# Substitutions in a minibinder against an Alteromonas DUF4411 family protein

Target sequence: MDANTFIEAKELYYPFDIVPEYWDWLVYQGSLQNLKVPVEIYTEINGANQDKKYHDELAKWARTVDVKSNLVLDEELDYGLVNTVITQGYVASPTEADLLKMGRDPFLIAYALTDPQNITVVTTEASKPTKKGANRHVPDVCKHFGVQCCNTFSLVRSLGFSTNWKKSV

Starting binder: SRRKRRLLREIANNFRKEMEDHEFFLEDQDKWAEEFKDKRTPAQLAKFEEAKEHVRRQMEEYEEEYREMVQEVLDDPELDDDDD

Here is the predicted structure of the unmutated complex.
Amino acid sequence: MDANTFIEAKELYYPFDIVPEYWDWLVYQGSLQNLKVPVEIYTEINGANQDKKYHDELAKWARTVDVKSNLVLDEELDYGLVNTVITQGYVASPTEADLLKMGRDPFLIAYALTDPQNITVVTTEASKPTKKGANRHVPDVCKHFGVQCCNTFSLVRSLGFSTNWKKSV
Amino acid sequence: SRRKRRLLREIANNFRKEMEDHEFFLEDQDKWAEEFKDKRTPAQLAKFEEAKEHVRRQMEEYEEEYREMVQEVLDDPELDDDDD
Repeated sequence: MDANTFIEAKELYYPFDIVPEYWDWLVYQGSLQNLKVPVEIYTEINGANQDKKYHDELAKWARTVDVKSNLVLDEELDYGLVNTVITQGYVASPTEADLLKMGRDPFLIAYALTDPQNITVVTTEASKPTKKGANRHVPDVCKHFGVQCCNTFSLVRSLGFSTNWKKSV
Repeated sequence: SRRKRRLLREIANNFRKEMEDHEFFLEDQDKWAEEFKDKRTPAQLAKFEEAKEHVRRQMEEYEEEYREMVQEVLDDPELDDDDD
């Protein structure tokens, strides 16, 4: 999952004070090995942010032992795969501006490249196939590499979230 | 051209998927609101209802972007493939 999937969920779709069940469910899905957040993405949501009030609840949740032990993917990443994603998926000779624009997205895709038949990238970005270079969207780069990609709404439907999910398990 | 047709089909498929996924949220939100209407205040339910309007606005914006992407492909001379 990319960082915006958590930020948008907290701000819009599943606020902690209205749908706390969603946040417990994410941890539960992590405990089943169905859902992971790469450590490079996790550091964007765990409290080191530019808008402190925006991430206070999310950062507190992210720092819990349950999130760290069940949801964070801390496996060592092959940086050769990251470079492959950048140079073959985005732009062959990236500038510093290009790298800033791509951010942590190449890491997310590189994790999926380790097992592309079994790992799906979850992102809030919509496909825009006419974008080029460092402006390419995550779904379009994933397609280039044969990596599956979906959004939060499809994830929720595919894994079967409901507000009574604890009673169903 | 063959390149244009392939790209336009990709754009159309992506648009359909995005709209279906947004429809999933709208359907799920109605279901969840019914499940917890007795456990939440009217103010909390109103905030949850605002998410539906936001998603509908996202769908309208994505439809506009879809039309723009289609026009960009139709107007792009680089996509007039000489291999056709």

All structures and outcomes here come from computation, and no affinity has been measured.

## 1. Binder positions 7, 28 and 44

The starting binder, given p.Leu7Glu, p.Asp28Ile and p.Gln44Glu, is predicted to underperform its original form, which remains the incumbent. In helix 1, Glu7 gives up leucine's packing on target Pro129, and Ile28 cannot keep the salt bridge to target Arg157. In helix 2, Glu44 still meets target Ile18 but lacks the amide that donated a hydrogen bond to the backbone of target Asp17. Any of these losses could be responsible.

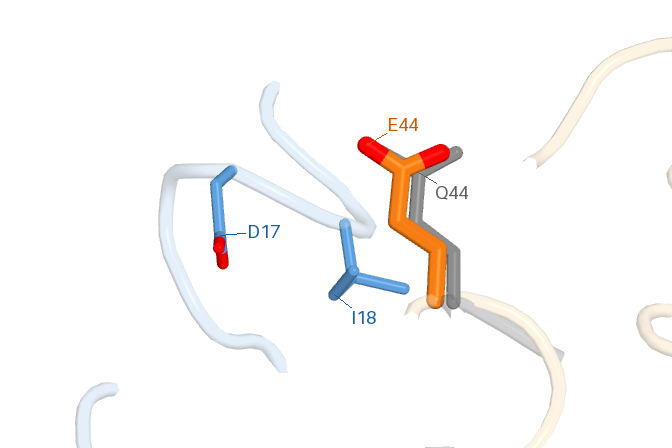
The p.Gln44Glu site beside target Asp17 and Ile18, with the old side chain gray, the new one orange and target residues blue. Throughout, dashed lines are the polar contacts of just the one model drawn; the discussion ignores those that don't recur across predictions.

## 2. Binder positions 32, 35 and 65

Modeled here are p.Trp32Met, p.Glu35Ala and p.Glu65Asp, which appear to leave binding unaffected and are not retained. In helix 1, the slimmer Met32 keeps target Tyr14 and Thr163, exchanging Val156 and Phe161 for Val19. Ala35 cannot hydrogen-bond to target Thr163, while Asp65 in helix 2 preserves the salt bridge to target Lys128. A new hydrogen bond from binder Gln29 to the target Tyr13 backbone may offset the losses.

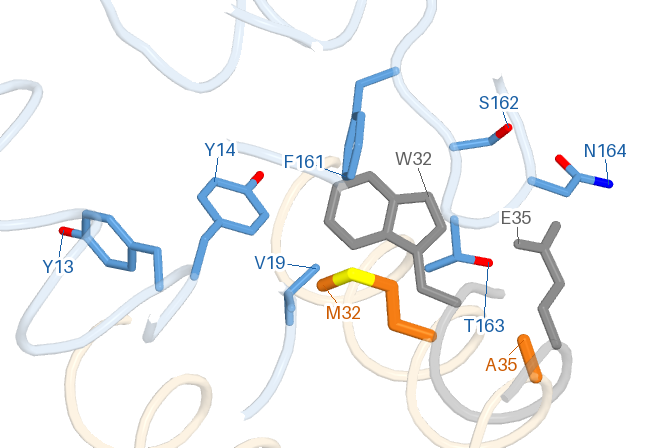
The p.Trp32Met and p.Glu35Ala sites with target Tyr14, Val19, Phe161 and Thr163.

## 3. Binder positions 21, 22 and 40

Given p.Asp21His, p.His22Val and p.Arg40Ile, predicted binding drops sharply. The variant cannot be placed reliably, so only the incumbent's contacts are informative. There, Asp21 hydrogen-bonds to target Asn151 and, with His22, lies against target Phe153. Arg40, in the loop between the helices, engages target Glu21 and the Ile18 backbone, polar interactions that an isoleucine side chain cannot supply.

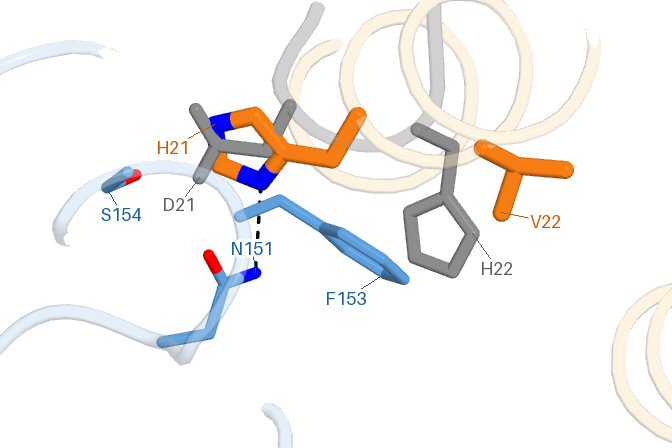
The p.Asp21His and p.His22Val sites near target Asn151, Phe153 and Ser154.

## 4. Binder positions 10, 32 and 60

A binder carrying p.Glu10Leu, p.Trp32Phe and p.Glu60Ala is predicted to fall short of the incumbent. Leu10 in helix 1 keeps the packing on target Pro129 and Lys143, shedding both the Lys143 salt bridge and an unfavorable proximity to target Asp140. Phe32 retains target Phe161 and Thr163 but loses Tyr14, which methionine kept, and Val156. Position 60 makes no lasting contact in either form.

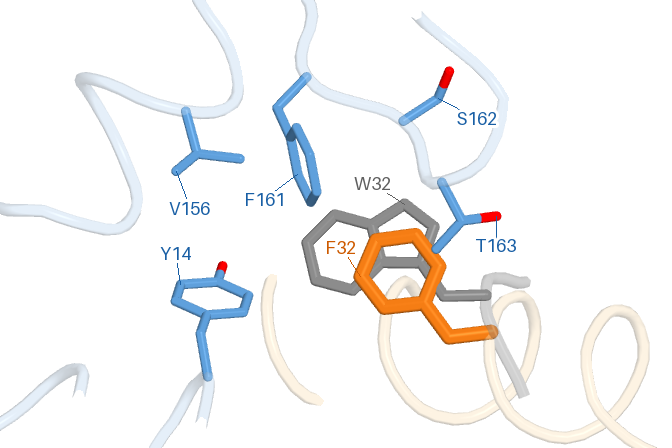
The p.Trp32Phe site among target Tyr14, Val156, Phe161 and Thr163.

## 5. Binder positions 10, 18 and 65

The model with p.Glu10Lys, p.Glu18Asp and p.Glu65Asp appears to have impaired binding. Lys10 loses its packing and puts a positive charge beside target Lys143, turning attraction into likely repulsion. This is the most plausible cause, since Asp18 grazes target Ala126 and Asn151 as glutamate did, and Asp65 still pairs with target Lys128.

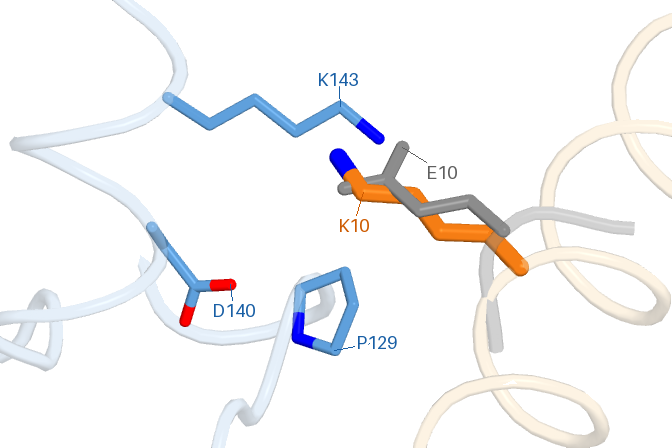
The p.Glu10Lys site near target Pro129, Asp140 and Lys143.

## 6. Binder positions 28, 72 and 73

With p.Asp28Lys, p.Glu72Met and p.Val73Ser, computed binding falls. No dependable pose emerges, so any explanation is tentative. Lys28 reverses a charge that paired with target Arg157. In helix 2, Met72 replaces a hydrogen-bonding partner of target Thr130, which Val73 only brushed.

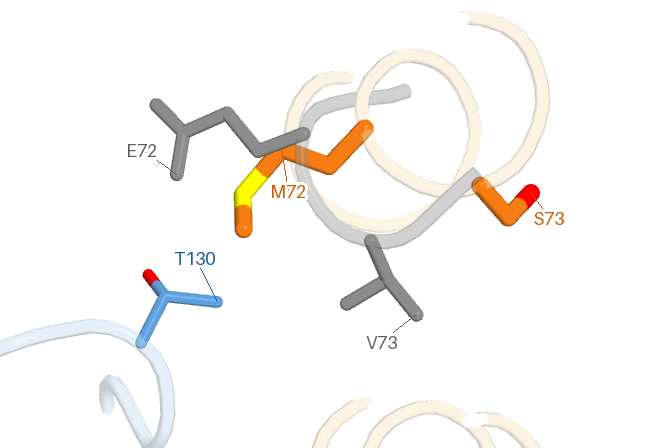
The p.Glu72Met and p.Val73Ser sites near target Thr130, with the variant laid onto the earlier design's pose.

## 7. Binder positions 32, 35 and 54

This binder carries p.Trp32Met, p.Glu35Ala and p.His54Tyr, and is predicted to match the incumbent, which stays in place. Met32 and Ala35 behave as in step 2. Tyr54 in helix 2 rests on target Leu12 as histidine did, suggesting that this site tolerates a larger ring.

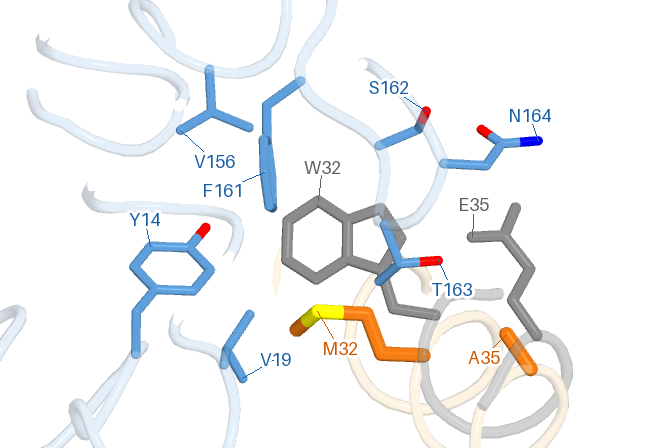
The p.Trp32Met and p.Glu35Ala sites with target Tyr14, Val19, Val156 and Thr163.

## 8. Binder positions 20, 32 and 36

Modeled next are p.Glu20Ser, p.Trp32Met and p.Phe36Leu, which appear to enhance binding. All are carried forward in the new incumbent. In helix 1, Ser20 grazes target Arg157, whereas glutamate made no stable contact. Met32 lies on target Tyr14 and Thr163, Leu36 takes over phenylalanine's packing on Thr163, and binder Ala51 gains target Leu12. Smaller side chains may seat the helix better, and Glu35 is retained this time, but the contacts do not clearly explain the gain.

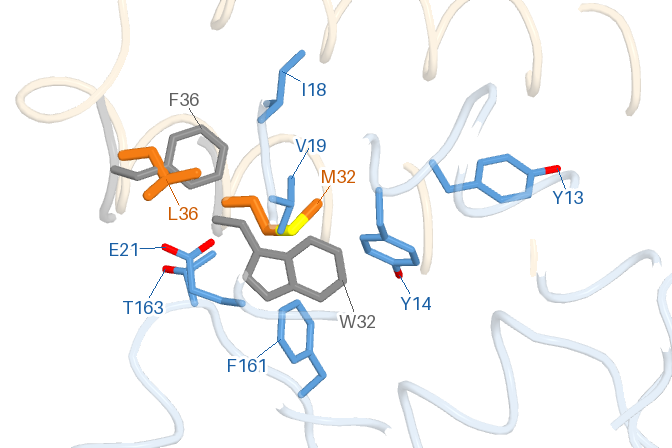
The p.Trp32Met and p.Phe36Leu sites with target Tyr14, Ile18, Val19 and Thr163.

## 9. Binder positions 10, 25 and 51

Given p.Glu10Met, p.Phe25Met and p.Ala51Leu, predicted binding stays level, and the incumbent is kept. Met10 stays on target Pro129, losing Lys143 but removing the acid near Asp140. In helix 1, flexible Met25 preserves packing on target Tyr13 and Phe153 and adds Tyr14. In helix 2, Leu51 extends from target Leu12 to Pro15. The added nonpolar contact brings no net benefit.

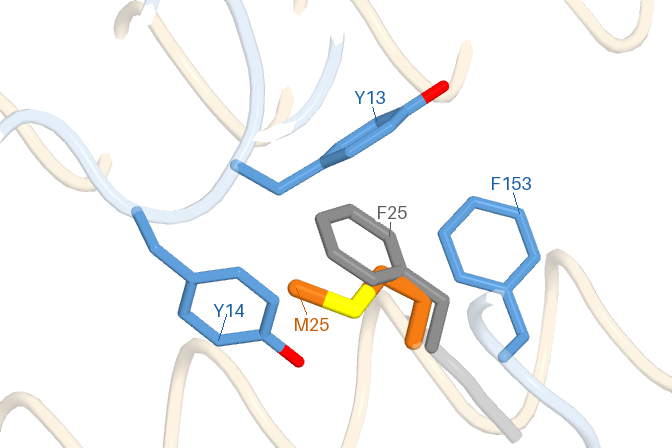
The p.Phe25Met site among target Tyr13, Tyr14 and Phe153.

## 10. Binder positions 28, 35 and 51

A variant with p.Asp28Ser, p.Glu35Ser and p.Ala51Pro is predicted to underperform the incumbent. Asp28 has only marginal contacts by now, and serine loses them. Ser35 hydrogen-bonds to the side chain of target Thr163 but no longer to its backbone. Pro51 touches target Leu12 and Tyr13, yet proline lacks a backbone amide hydrogen and may strain helix 2.

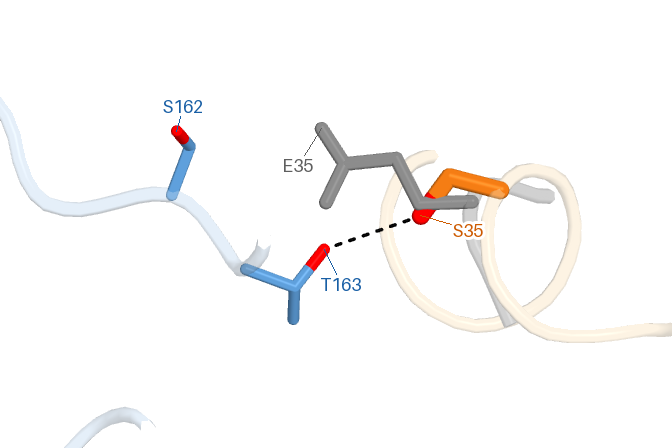
The p.Glu35Ser site beside target Ser162 and Thr163.

## 11. Binder positions 21, 36 and 47

In the model, p.Asp21Ser, p.Leu36Asp and p.Lys47Arg leave binding essentially unchanged, and they are not adopted. Ser21 keeps the hydrogen bond to target Asn151 but forfeits the salt bridge that Asp21 makes to target Arg157 in the incumbent. Asp36 trades packing on target Thr163 for a hydrogen bond. Arg47 in helix 2 adds a salt bridge to target Asp17, perhaps compensating for hydrogen bonds lost at binder Glu35 and Gln44.

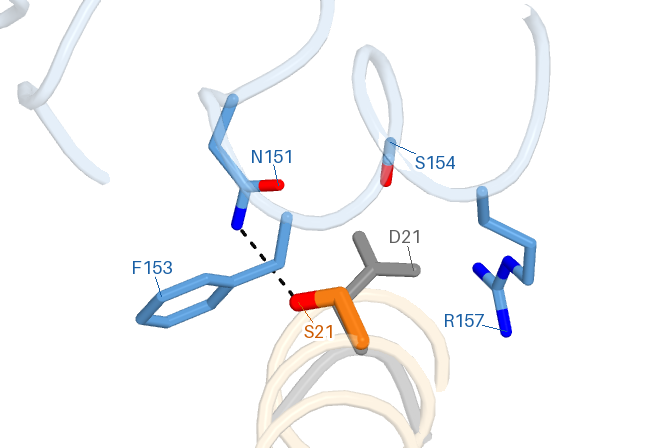
The p.Asp21Ser site near target Asn151, Phe153, Ser154 and Arg157.

## 12. Binder positions 24, 51 and 72

With p.Phe24Thr, p.Ala51Glu and p.Glu72Leu, expected binding declines. Phe24 in helix 1 covers target Val156 and Arg157, whereas the small threonine scarcely reaches Arg157. Leu72 cannot hydrogen-bond to target Thr130, and Glu51 places a charge against nonpolar target Leu12. Each could contribute.

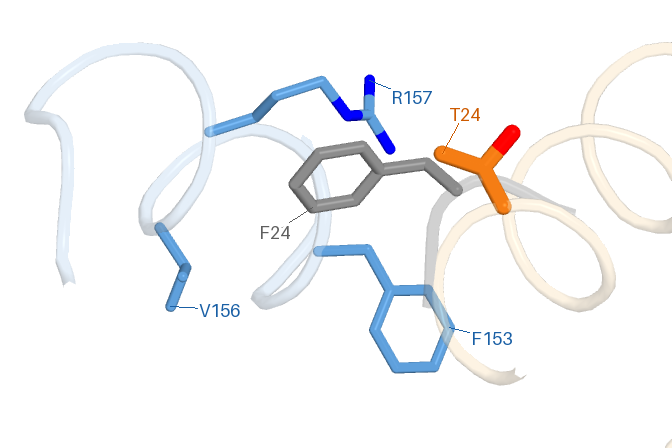
The p.Phe24Thr site facing target Phe153, Val156 and Arg157.

## 13. Binder positions 18, 25 and 40

This binder, carrying p.Glu18Arg, p.Phe25Leu and p.Arg40Met, is predicted to fall far below the incumbent. Arg18 gains a hydrogen bond to the target Thr124 backbone, and Leu25 still meets target Tyr13 and Phe153. Met40, however, merely lies against target Ile18, losing the backbone hydrogen bond and the salt bridge to target Glu21. Binder Gln44 and Phe48 also lose contacts nearby, suggesting that Arg40 helps secure this region.

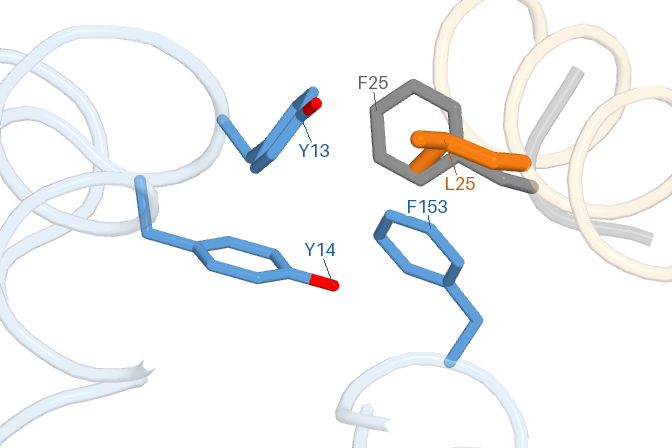
The p.Phe25Leu site among target Tyr13, Tyr14 and Phe153.

## 14. Binder positions 18, 35 and 44

Modeled here are p.Glu18Ser, p.Glu35His and p.Gln44Phe, which appear to impair binding severely. Ser18 loses a marginal contact, and His35 abandons the hydrogen bonds to target Thr163. Phe44 rests on target Ile18 but cannot hydrogen-bond to the Asp17 backbone, and binder Arg40 loses its own backbone bond. Nonpolar bulk seems a poor replacement for this polar network.

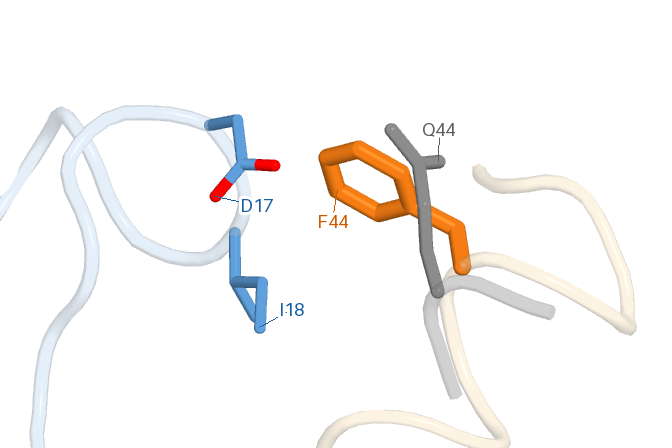
The p.Gln44Phe site beside target Asp17 and Ile18.

## 15. Binder positions 25, 36 and 54

Given p.Phe25Val, p.Leu36Arg and p.His54Phe, predicted binding drops steeply. Val25 still touches target Tyr13 and Phe153, though with less surface, and Phe54 adds target Tyr13 to its Leu12 contact. Arg36 leaves target Thr163 to pair with target Glu21, while binder Arg40 loses that salt bridge. The arginines may be competing for one acid.

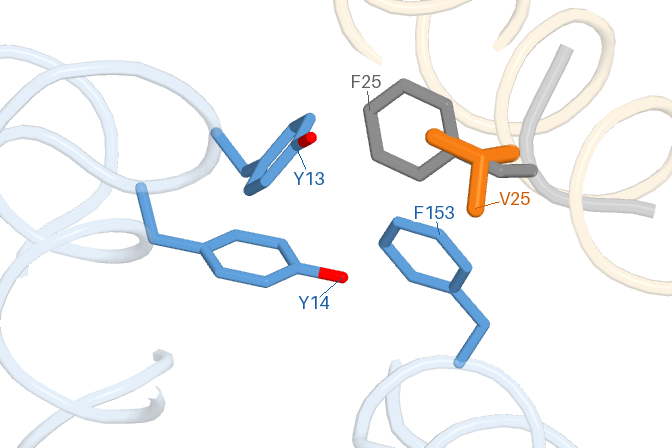
The p.Phe25Val site among target Tyr13, Tyr14 and Phe153.

## 16. Binder positions 36, 54 and 69

A binder with p.Leu36Phe, p.His54Phe and p.Met69Glu is predicted to trail the incumbent. Phe36 and Phe54 keep target Thr163 and Leu12, respectively. Glu69 in helix 2 lies against target Lys128, as methionine did, and adds Thr130, but forms no salt bridge. Binder Ala51 loses target Leu12; otherwise the contacts offer little explanation.

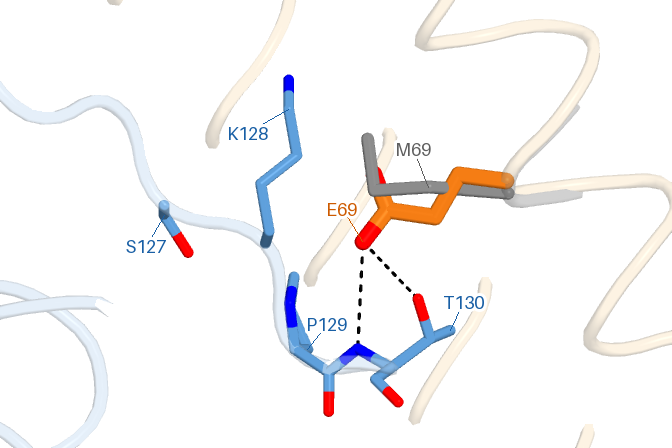
The p.Met69Glu site beside target Ser127, Lys128, Pro129 and Thr130.

## 17. Binder positions 24, 29 and 65

The model with p.Phe24Trp, p.Gln29Leu and p.Glu65Tyr appears to bind better, and it becomes the incumbent. The broader ring of Trp24 adds target Phe153 to Val156 and Arg157, while Leu29 gives up a faint contact with target Tyr13. Tyr65 replaces the salt bridge to target Lys128 with packing, and binder Tyr62 gains a hydrogen bond to the target Ser127 backbone. Greater aromatic coverage plausibly helps, although no substitution is tested alone.

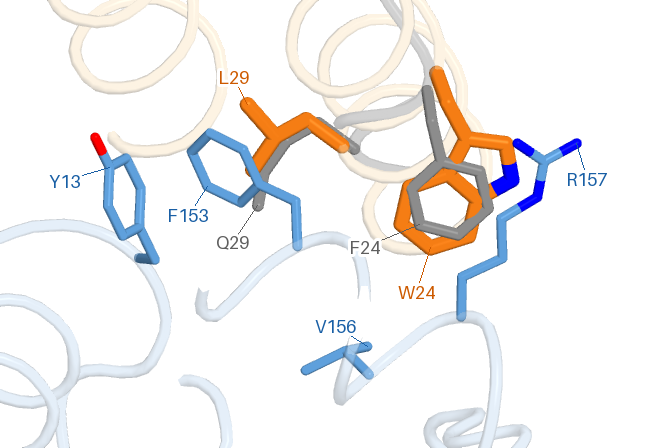
The p.Phe24Trp and p.Gln29Leu sites with target Tyr13, Phe153, Val156 and Arg157.

## 18. Binder positions 36, 40 and 55

With p.Leu36Gln, p.Arg40Gly and p.Val55Lys, computed binding falls markedly. Gln36 only skims target Thr163 and nearby residues, and Gly40 loses all of arginine's contacts with target Ile18 and Glu21. Lys55 in helix 2 adds a hydrogen bond to target Tyr13 and packing on Phe153, but brings a charge into an aromatic patch.

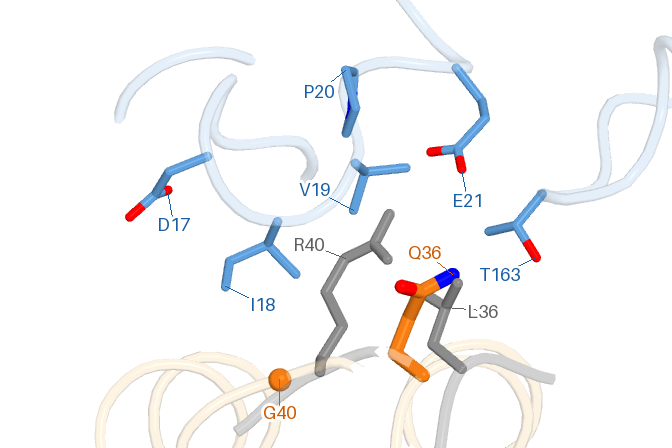
The p.Leu36Gln and p.Arg40Gly sites with target Ile18, Glu21 and Thr163.

## What the predictions favor

The best design is that of step 17, with a confidently modeled interface and far better predicted binding than the start. It carries p.Glu20Ser, p.Phe24Trp, p.Gln29Leu, p.Trp32Met, p.Phe36Leu and p.Glu65Tyr.

Final binder: SRRKRRLLREIANNFRKEMSDHEWFLEDLDKMAEELKDKRTPAQLAKFEEAKEHVRRQMEEYEEYYREMVQEVLDDPELDDDDD

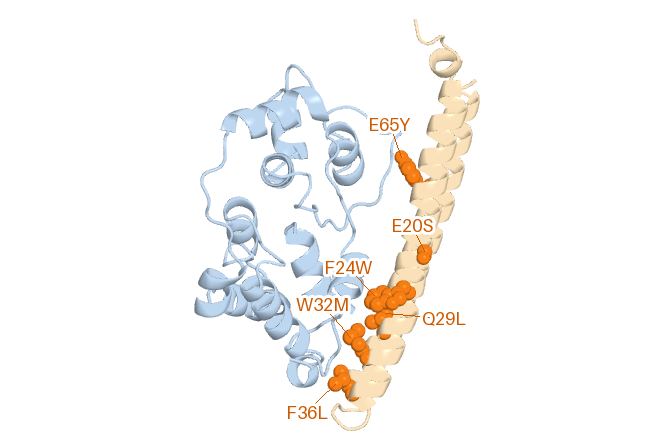
The final complex, with the target pale blue, the binder pale orange and side chains that differ from the start as orange spheres.

Because substitutions come in groups, preferences at single positions remain inferences. The predictions favor a large aromatic at binder position 24 over target Phe153, Val156 and Arg157, and phenylalanine or methionine at 25 against target Tyr13, Tyr14 and Phe153. Binder Met32 and Leu36 suit the surface around target Thr163, while Tyr62, Tyr65 and Met69 cover the target loop from Ala126 to Thr130.

Among polar contacts, the clearest preference is for binder Arg40 facing target Ile18 and Glu21, since every variant replacing it fares far worse in prediction. The models also favor hydrogen-bonding side chains at binder positions 44, 21 and 72, toward the target Asp17 backbone, Asn151 and Thr130, respectively.

They argue against a positive charge at binder position 10 beside target Lys143, a competing arginine at 36, small branched residues at 24 and 25, and proline within helix 2.